The target is a response regulator from Thalassomonas, and the sequence used here may represent just one domain of the protein. Response regulators typically receive the signal in bacterial two-component systems.

Target sequence: MFKVMIVDDSEICLKTVHNLLNKQLDFPVSFSTFLSGREAKERFIFIQPDLVITDIYMPEFNGFELITYIKELTKTPILALSSGIFACGNGRGGERGSAESALEQAIEKGADYTLCKADMTNGLTPLVNKIYQQSLVLN

The starting design is a 90-residue minibinder: GIEKVEFEPWKDEKGLVRIKSVLFDDDGTDTVPAVAKNLDDFLDAVVLAFQYFLIPPEQIKNLEETREKAIEIYELAKNKGLTATLTVNF

Predicted complex (target, then binder):
Amino acid sequence: MFKVMIVDDSEICLKTVHNLLNKQLDFPVSFSTFLSGREAKERFIFIQPDLVITDIYMPEFNGFELITYIKELTKTPILALSSGIFACGNGRGGERGSAESALEQAIEKGADYTLCKADMTNGLTPLVNKIYQQSLVLN
Amino acid sequence: GIEKVEFEPWKDEKGLVRIKSVLFDDDGTDTVPAVAKNLDDFLDAVVLAFQYFLIPPEQIKNLEETREKAIEIYELAKNKGLTATLTVNF
Repeated sequence: MFKVMIVDDSEICLKTVHNLLNKQLDFPVSFSTFLSGREAKERFIFIQPDLVITDIYMPEFNGFELITYIKELTKTPILALSSGIFACGNGRGGERGSAESALEQAIEKGADYTLCKADMTNGLTPLVNKIYQQSLVLN
Repeated sequence: GIEKVEFEPWKDEKGLVRIKSVLFDDDGTDTVPAVAKNLDDFLDAVVLAFQYFLIPPEQIKNLEETREKAIEIYELAKNKGLTATLTVNF
């Protein structure tokens, strides 16, 4: 069974990712969700997920640190998420460039995929399906 | 079809803003709760709730007006203990 680890300090984000994938994927998936990067780090080796979906900005142990940790251990695919549509698409915040820079830094740290949280309805499931299909071929 | 989504924030006993998001469609209603520590978390929760209900952001007409109203109801709930409903129609 394909195992997905989801890490985000926002409960609604965890629920949204889980619900989108659970309703839109046509293959069985097992989910493990974490409200903190530190707990996800501590459990990673025991869970051995096939995919990690993680937020970048989290308190104490952030997404950059989690990506670095995982990539030192394994080639597990990592999808990094950024802020929601009001942060990404509003166009008037003083931090518009920092969200895009965070995704670029996530790639630099080893993330394999990135997605803005505002685009999850249309973009999340196709990415996960692609990753799943690639796992079947490389087996 | 999908007719509307309502957001009903209130201040809980810990002083955080809780959100009940309610989808209304022909099959009935569906709900999802959230908690917001601050305004930015609240705004993200509104967007994520739409996506939880499988509603892509491009289907939200007047997105900036929705954002402005979400700010107003967050401030009412957080700072004054008042409640309001943000209704978004499709």

The site on the target includes a helical stretch from I12 to Q24, a loop from G84 to G89, and the segment from K117 to N122, which runs from a loop into a helix. The binder faces it with its first helix and the loop that follows, along with parts of its third strand and second helix.

All structures and outcomes here are model predictions, and none has been checked by experiment. Each variant is built on and compared with the working design, meaning the best one up to that point.

## Variant 1: Q51->N

Q51, in the binder's first helix, hydrogen bonds to the backbone of target K117, M120 and T121 and to the T121 side chain. It also rests against target A118. Here Q51->N lowers predicted binding sharply.

Asparagine keeps the bonds to K117 and T121, but it only rests against M120 and no longer contacts A118. The amide group is the same on a side chain one carbon shorter, so the likely problem is reach.

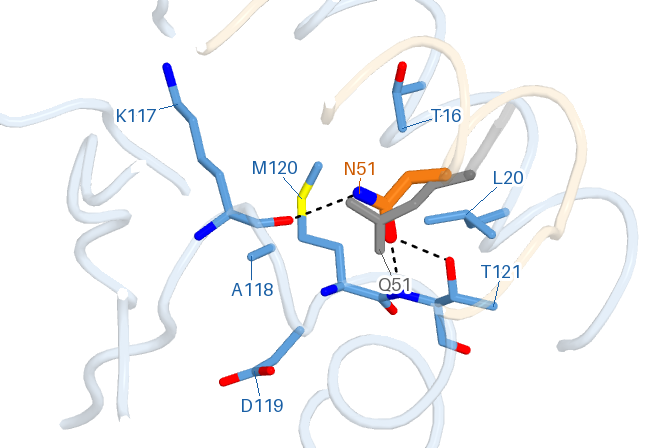
Q51->N near target K117, A118, M120 and T121, with the old side chain in gray, the new one in orange and target residues in blue. In every panel, a dashed line is a polar contact in that particular model; the text goes by what most predictions agree on, which may be fewer bonds.

## Variant 2: L48->N

L48, also in the first helix, lies against target I12, C13 and T16, and its backbone hydrogen bonds to T16. With L48->N, the binder is predicted to hold the target less tightly.

Asparagine retains the backbone bond and the contacts with I12 and C13, but stops packing against T16. A polar amide is probably a poor substitute for leucine on this largely nonpolar patch.

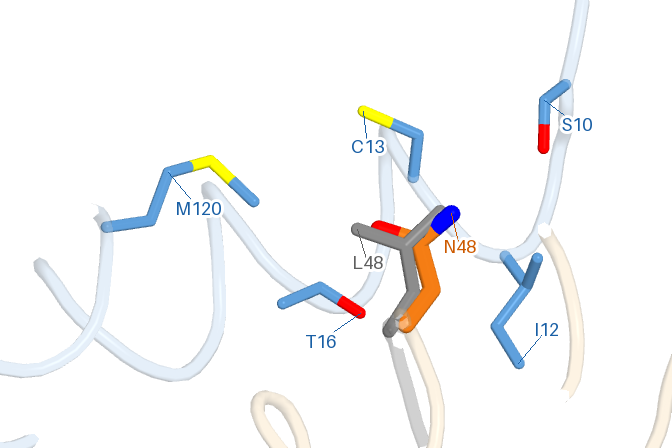
L48->N beside target I12, C13 and T16.

## Variant 3: Y52->S

Y52 of the binder's first helix spreads across target K15, T16 and N19, with a backbone hydrogen bond to N19. For Y52->S, the computed call is much worse.

The model cannot settle on a placement for this variant, so there are no new contacts to interpret. Serine presumably leaves bare most of the surface that the ring covers.

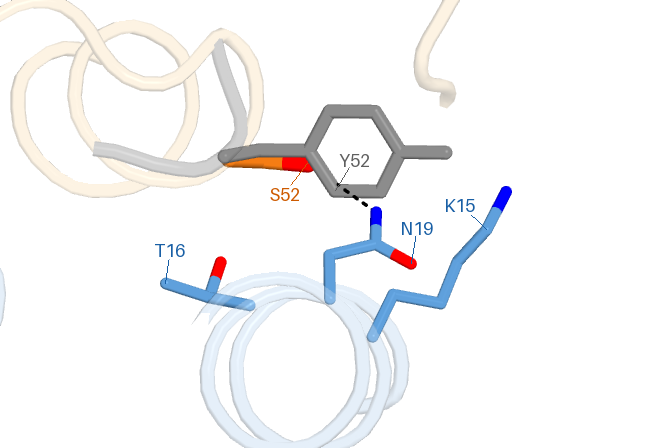
Y52->S with target K15, T16 and N19.

## Variant 4: T66->V

T66 sits in the binder's second helix and has no consistent contact with the target. If T66->V were made, binding would be expected to improve, and this variant becomes the working design.

Valine just grazes target F86. Binder V47 gains contact with target A118 and loses I85, and a salt bridge between binder K37 and target D9 disappears. Replacing a hydroxyl with a methyl may suit the neighborhood of the F86 ring, though so slight a contact does not fully explain the gain.

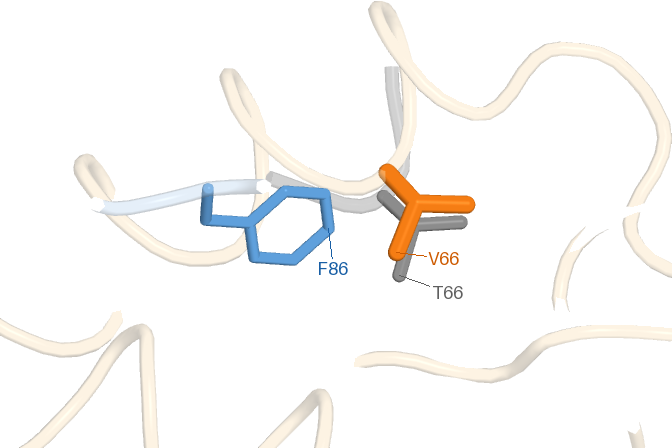
T66->V near target F86.

## Variant 5: Y52->S

The serine substitution is now made in the design carrying V66, where Y52 still covers target K15, T16 and N19. The predicted status of Y52->S is affinity greatly diminished versus the working design.

This time the model places the binder, with serine touching T16 and hydrogen bonding to N19, but the packing against K15 and N19 is gone. Binder K37 regains its salt bridge to target D9. Apparently these polar contacts cannot make up for a broad aromatic surface.

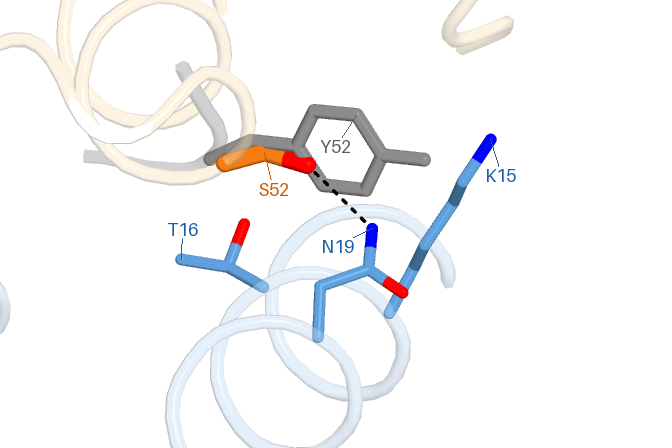
Y52->S in the V66 background, with target K15, T16 and N19.

## Variant 6: L43->F and P56->E

L43, in the binder's first helix, contacts target F86, while P56, in the following loop, rests on target T121. Here L43->F and P56->E together lower predicted binding.

Phenylalanine still meets F86, but glutamate only skims T121 and N122. Binder E58 loses its hydrogen bond to target N122, and the first helix gives up contact with target A118 in favor of I85. Losing proline may loosen the loop, or the larger ring may displace the helix; this variant cannot distinguish the two.

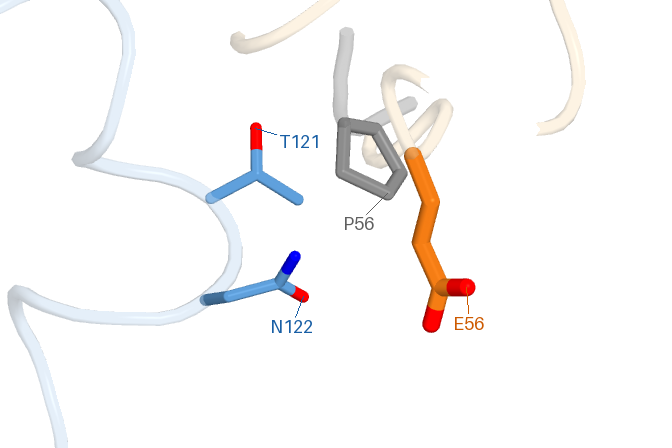
P56->E beside target T121 and N122.

## Variant 7: A45->S and V47->E

Both positions are in the binder's first helix, where A45 brushes target I12 and V47 contacts target F86 and A118. With A45->S and V47->E, the binder is predicted to grip the target more tightly, and both mutations enter the working design.

Serine sits more fully against I12. Glutamate lies along target G84, I85 and F86 and hydrogen bonds to the backbone of I85 and F86. Binder V66 now presses on F86, and binder R67 bonds to its backbone. A carboxylate is a good partner for a loop's exposed backbone NH groups, which offers a plausible explanation, although neither mutation is tested alone.

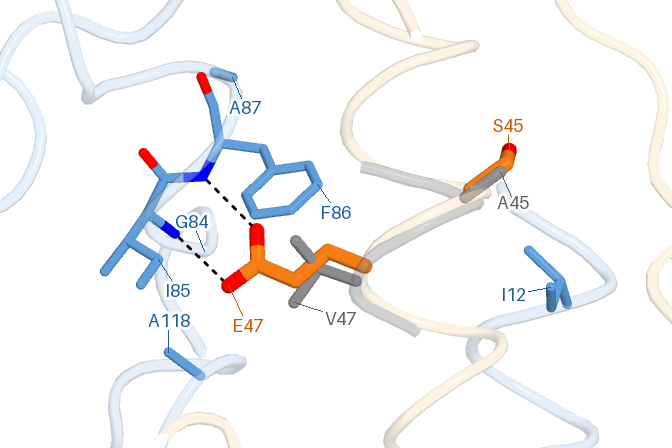
A45->S and V47->E, with target I12, G84, I85, F86 and A118.

## Variant 8: Q51->N

In the current working design, binder Q51 hydrogen bonds to the backbone of target A118 and T121 and to the T121 side chain. For Q51->N in this setting, the computed call is worse.

Asparagine bonds to K117 and T121 and touches M120, while the A118 bond is lost. It remains well supplied with partners, so the contacts alone do not explain the drop. Both backgrounds favor glutamine, perhaps because its length allows better bond geometry.

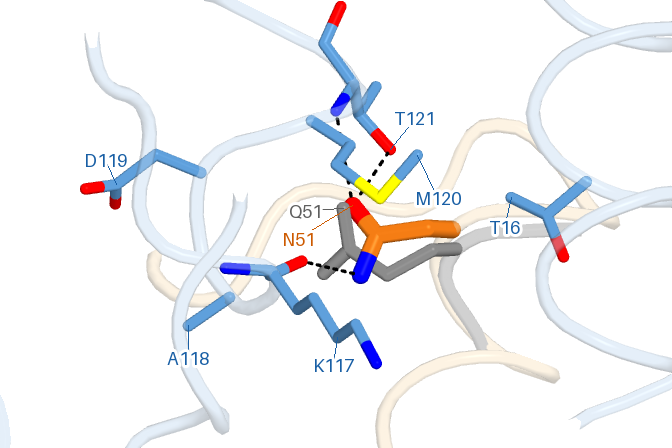
Q51->N in the design carrying E47, near target K117, A118, M120 and T121.

## Variant 9: L48->A

Binder L48 now contacts target I12 and C13 and keeps its backbone bond to T16. If L48->A were made, binding would be expected to suffer badly.

Alanine has the same partners, but a lone methyl group covers much less of them. Taken with the asparagine result, this suggests that the position needs both bulk and nonpolar character.

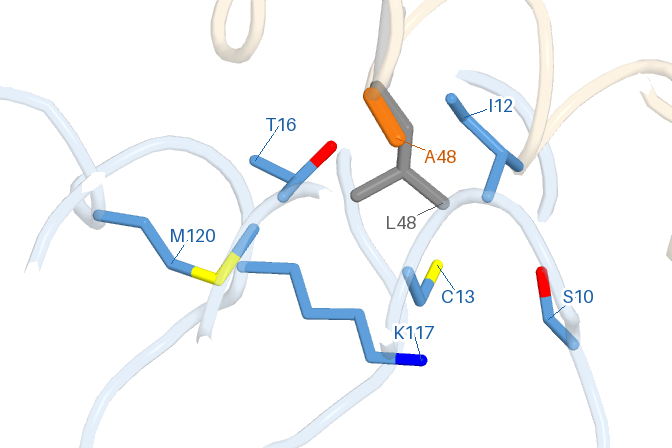
L48->A beside target I12, C13 and T16.

## Variant 10: R67->Y

R67, in the binder's second helix, lies against target F86 and G89 and hydrogen bonds to the F86 backbone. The modelled status of R67->Y is affinity diminished versus the working design.

Tyrosine contacts target I85 instead and makes none of those interactions. Binder E47 also loses its contact with target G84 and its bond to I85. Arginine's long, flexible side chain probably suits this loop because it can lie along the ring and donate a hydrogen bond at once.

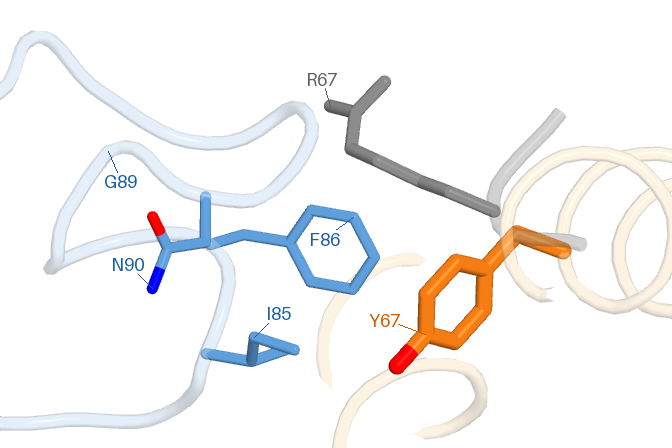
R67->Y near target I85, F86 and G89.

## Variant 11: E47->A and R67->Q

Binder E47 bonds to the backbone of target I85 and F86, and binder R67 to that of F86. Between them they cover G84, I85, F86 and G89. Here E47->A with R67->Q lowers predicted binding steeply.

Alanine still touches I85 and F86, and glutamine touches F86, but neither bonds to the backbone. The binder shifts, and its P56, E58 and V66 lose their respective contacts with target T121, N122 and F86. The original pair likely anchors the binder on this loop, though the share of each cannot be separated here.

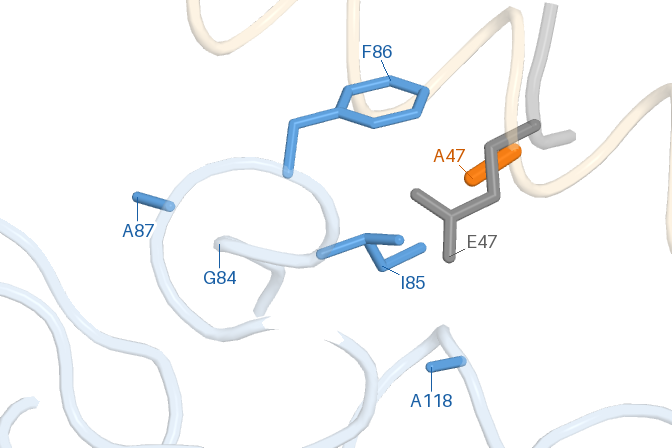
E47->A against the target loop at G84, I85 and F86.

## Variant 12: Y52->K

Binder Y52 continues to lie across target K15, T16 and N19. With Y52->K, the binder is predicted to hold the target far less tightly.

No reliable bound arrangement emerges. Lysine is long but lacks a flat face, and it would bring a positive charge close to target K15. Since uncharged serine also fares badly, loss of the ring is the simplest shared explanation.

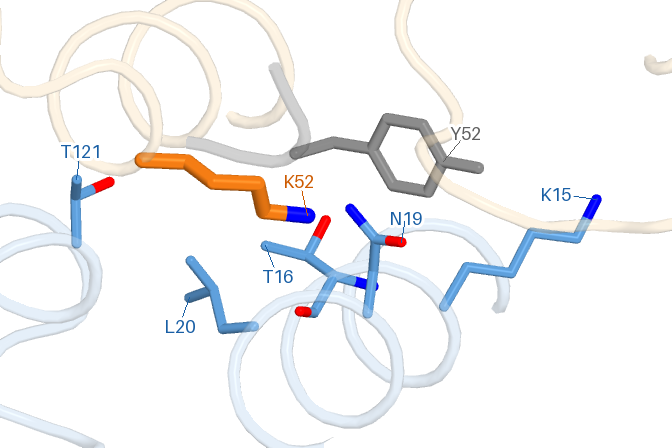
Y52->K laid onto the earlier design's pose, near target K15, T16 and N19.

## Variant 13: P33->N and V46->L

P33, in the binder's third strand, makes only glancing contact with target I12 and K15. V46, in the first helix, touches target F86. For P33->N with V46->L, the computed call is worse.

Asparagine remains as peripheral as proline, while leucine has no lasting target contact and binder V66 also loses F86. Disturbed packing around F86 is a possible cause, but removing the proline could also affect the binder's own fold.

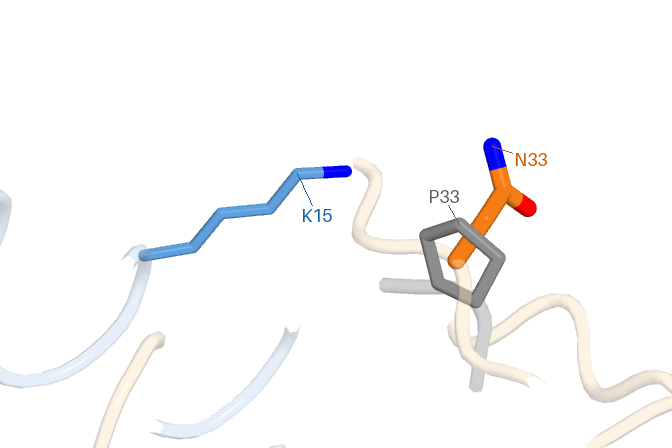
P33->N near target K15.

## Variant 14: E47->W and L54->S

Binder E47 holds the target loop from G84 to F86. L54, in the loop after the binder's first helix, lightly touches target N19, L20, K23, Q24 and T121. If E47->W and L54->S were made, binding would be expected to be severely compromised.

Tryptophan loses the glutamate's backbone bonds and merely brushes target A118, while serine hydrogen bonds to K23. Binder V46, L63 and V66 all lose contact with F86. The bulky ring may push the target loop away, although an effect of the serine cannot be excluded.

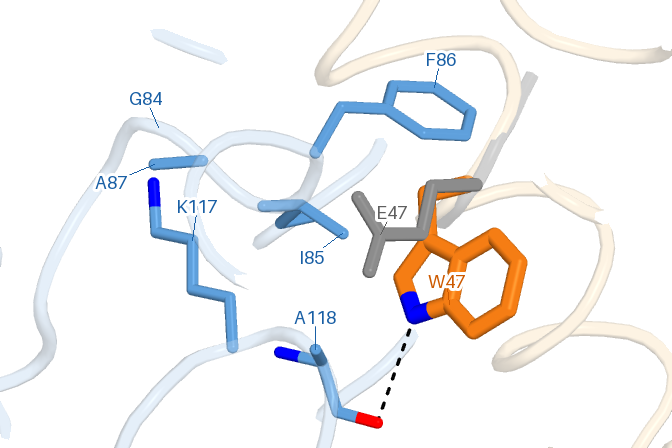
E47->W with target G84, I85, F86 and A118.

## Variant 15: L43->I and R67->W

Binder L43 and R67 both meet target F86, and R67 also reaches G89 and bonds to the F86 backbone. The predicted status of L43->I with R67->W is affinity greatly diminished versus the working design.

The model finds no dependable way to seat this variant. Tryptophan may struggle to replace arginine, as tyrosine does, and isoleucine's branch near the backbone may alter the fit around F86. Either or both could be responsible.

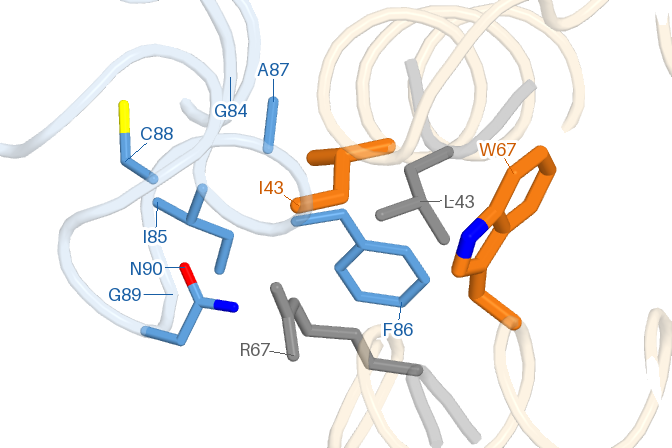
R67->W and L43->I laid onto the earlier design's pose, near target I85, F86 and G89.

## Variant 16: P57->L

P57, in the loop between the binder's helices, rests against target A118. Here P57->L raises predicted binding, and the mutation is carried forward.

Leucine keeps A118 and also reaches target I85, linking two parts of the site through nonpolar contact, which probably accounts for the gain. Nearby, binder Q51 moves a backbone-directed bond from A118 to K117, and binder L54 settles against target K23. The backbone bond from binder L48 to target T16 is lost.

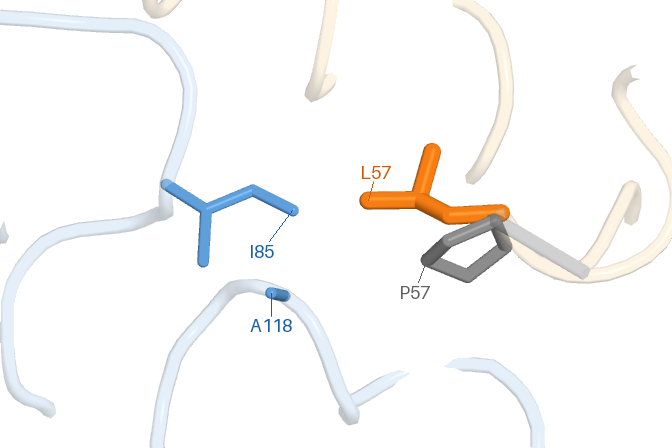
P57->L with target I85 and A118.

## What the target favors

The best design overall combines A45->S, V47->E, P57->L and T66->V. It is predicted to bind far better than the starting design, and its interface is modelled with confidence.

Final sequence: GIEKVEFEPWKDEKGLVRIKSVLFDDDGTDTVPAVAKNLDDFLDSVELAFQYFLIPLEQIKNLEEVREKAIEIYELAKNKGLTATLTVNF

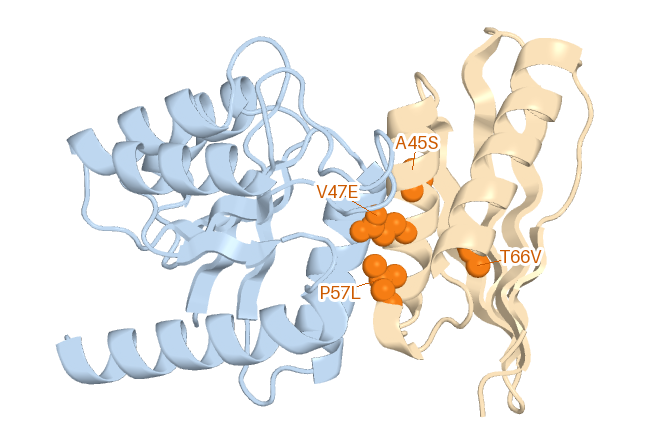
The whole final complex, with the target in pale blue, the binder in pale orange and side chains that differ from the start as orange spheres.

Along the target's helix, the predictions favor a bulky nonpolar residue at binder position 48, against I12 and C13, and tyrosine at 52, across K15, T16 and N19. At binder position 51 they favor glutamine, which reaches the target backbone between K117 and T121.

The target loop around F86 appears to want both nonpolar cover and partners for its backbone. Binder L43, L63 and V66 surround the ring, while E47 and R67 supply hydrogen bonds, although the evidence for E47 comes only from paired mutations. Leucine at binder position 57 spans target I85 and A118.

The predictions argue against shortening Q51, making L48 small or polar, and replacing Y52 with serine or lysine. They also discourage aromatic bulk near F86: every variant that adds a ring at binder position 43, 47 or 67 fares worse, though only R67->Y shows this in isolation.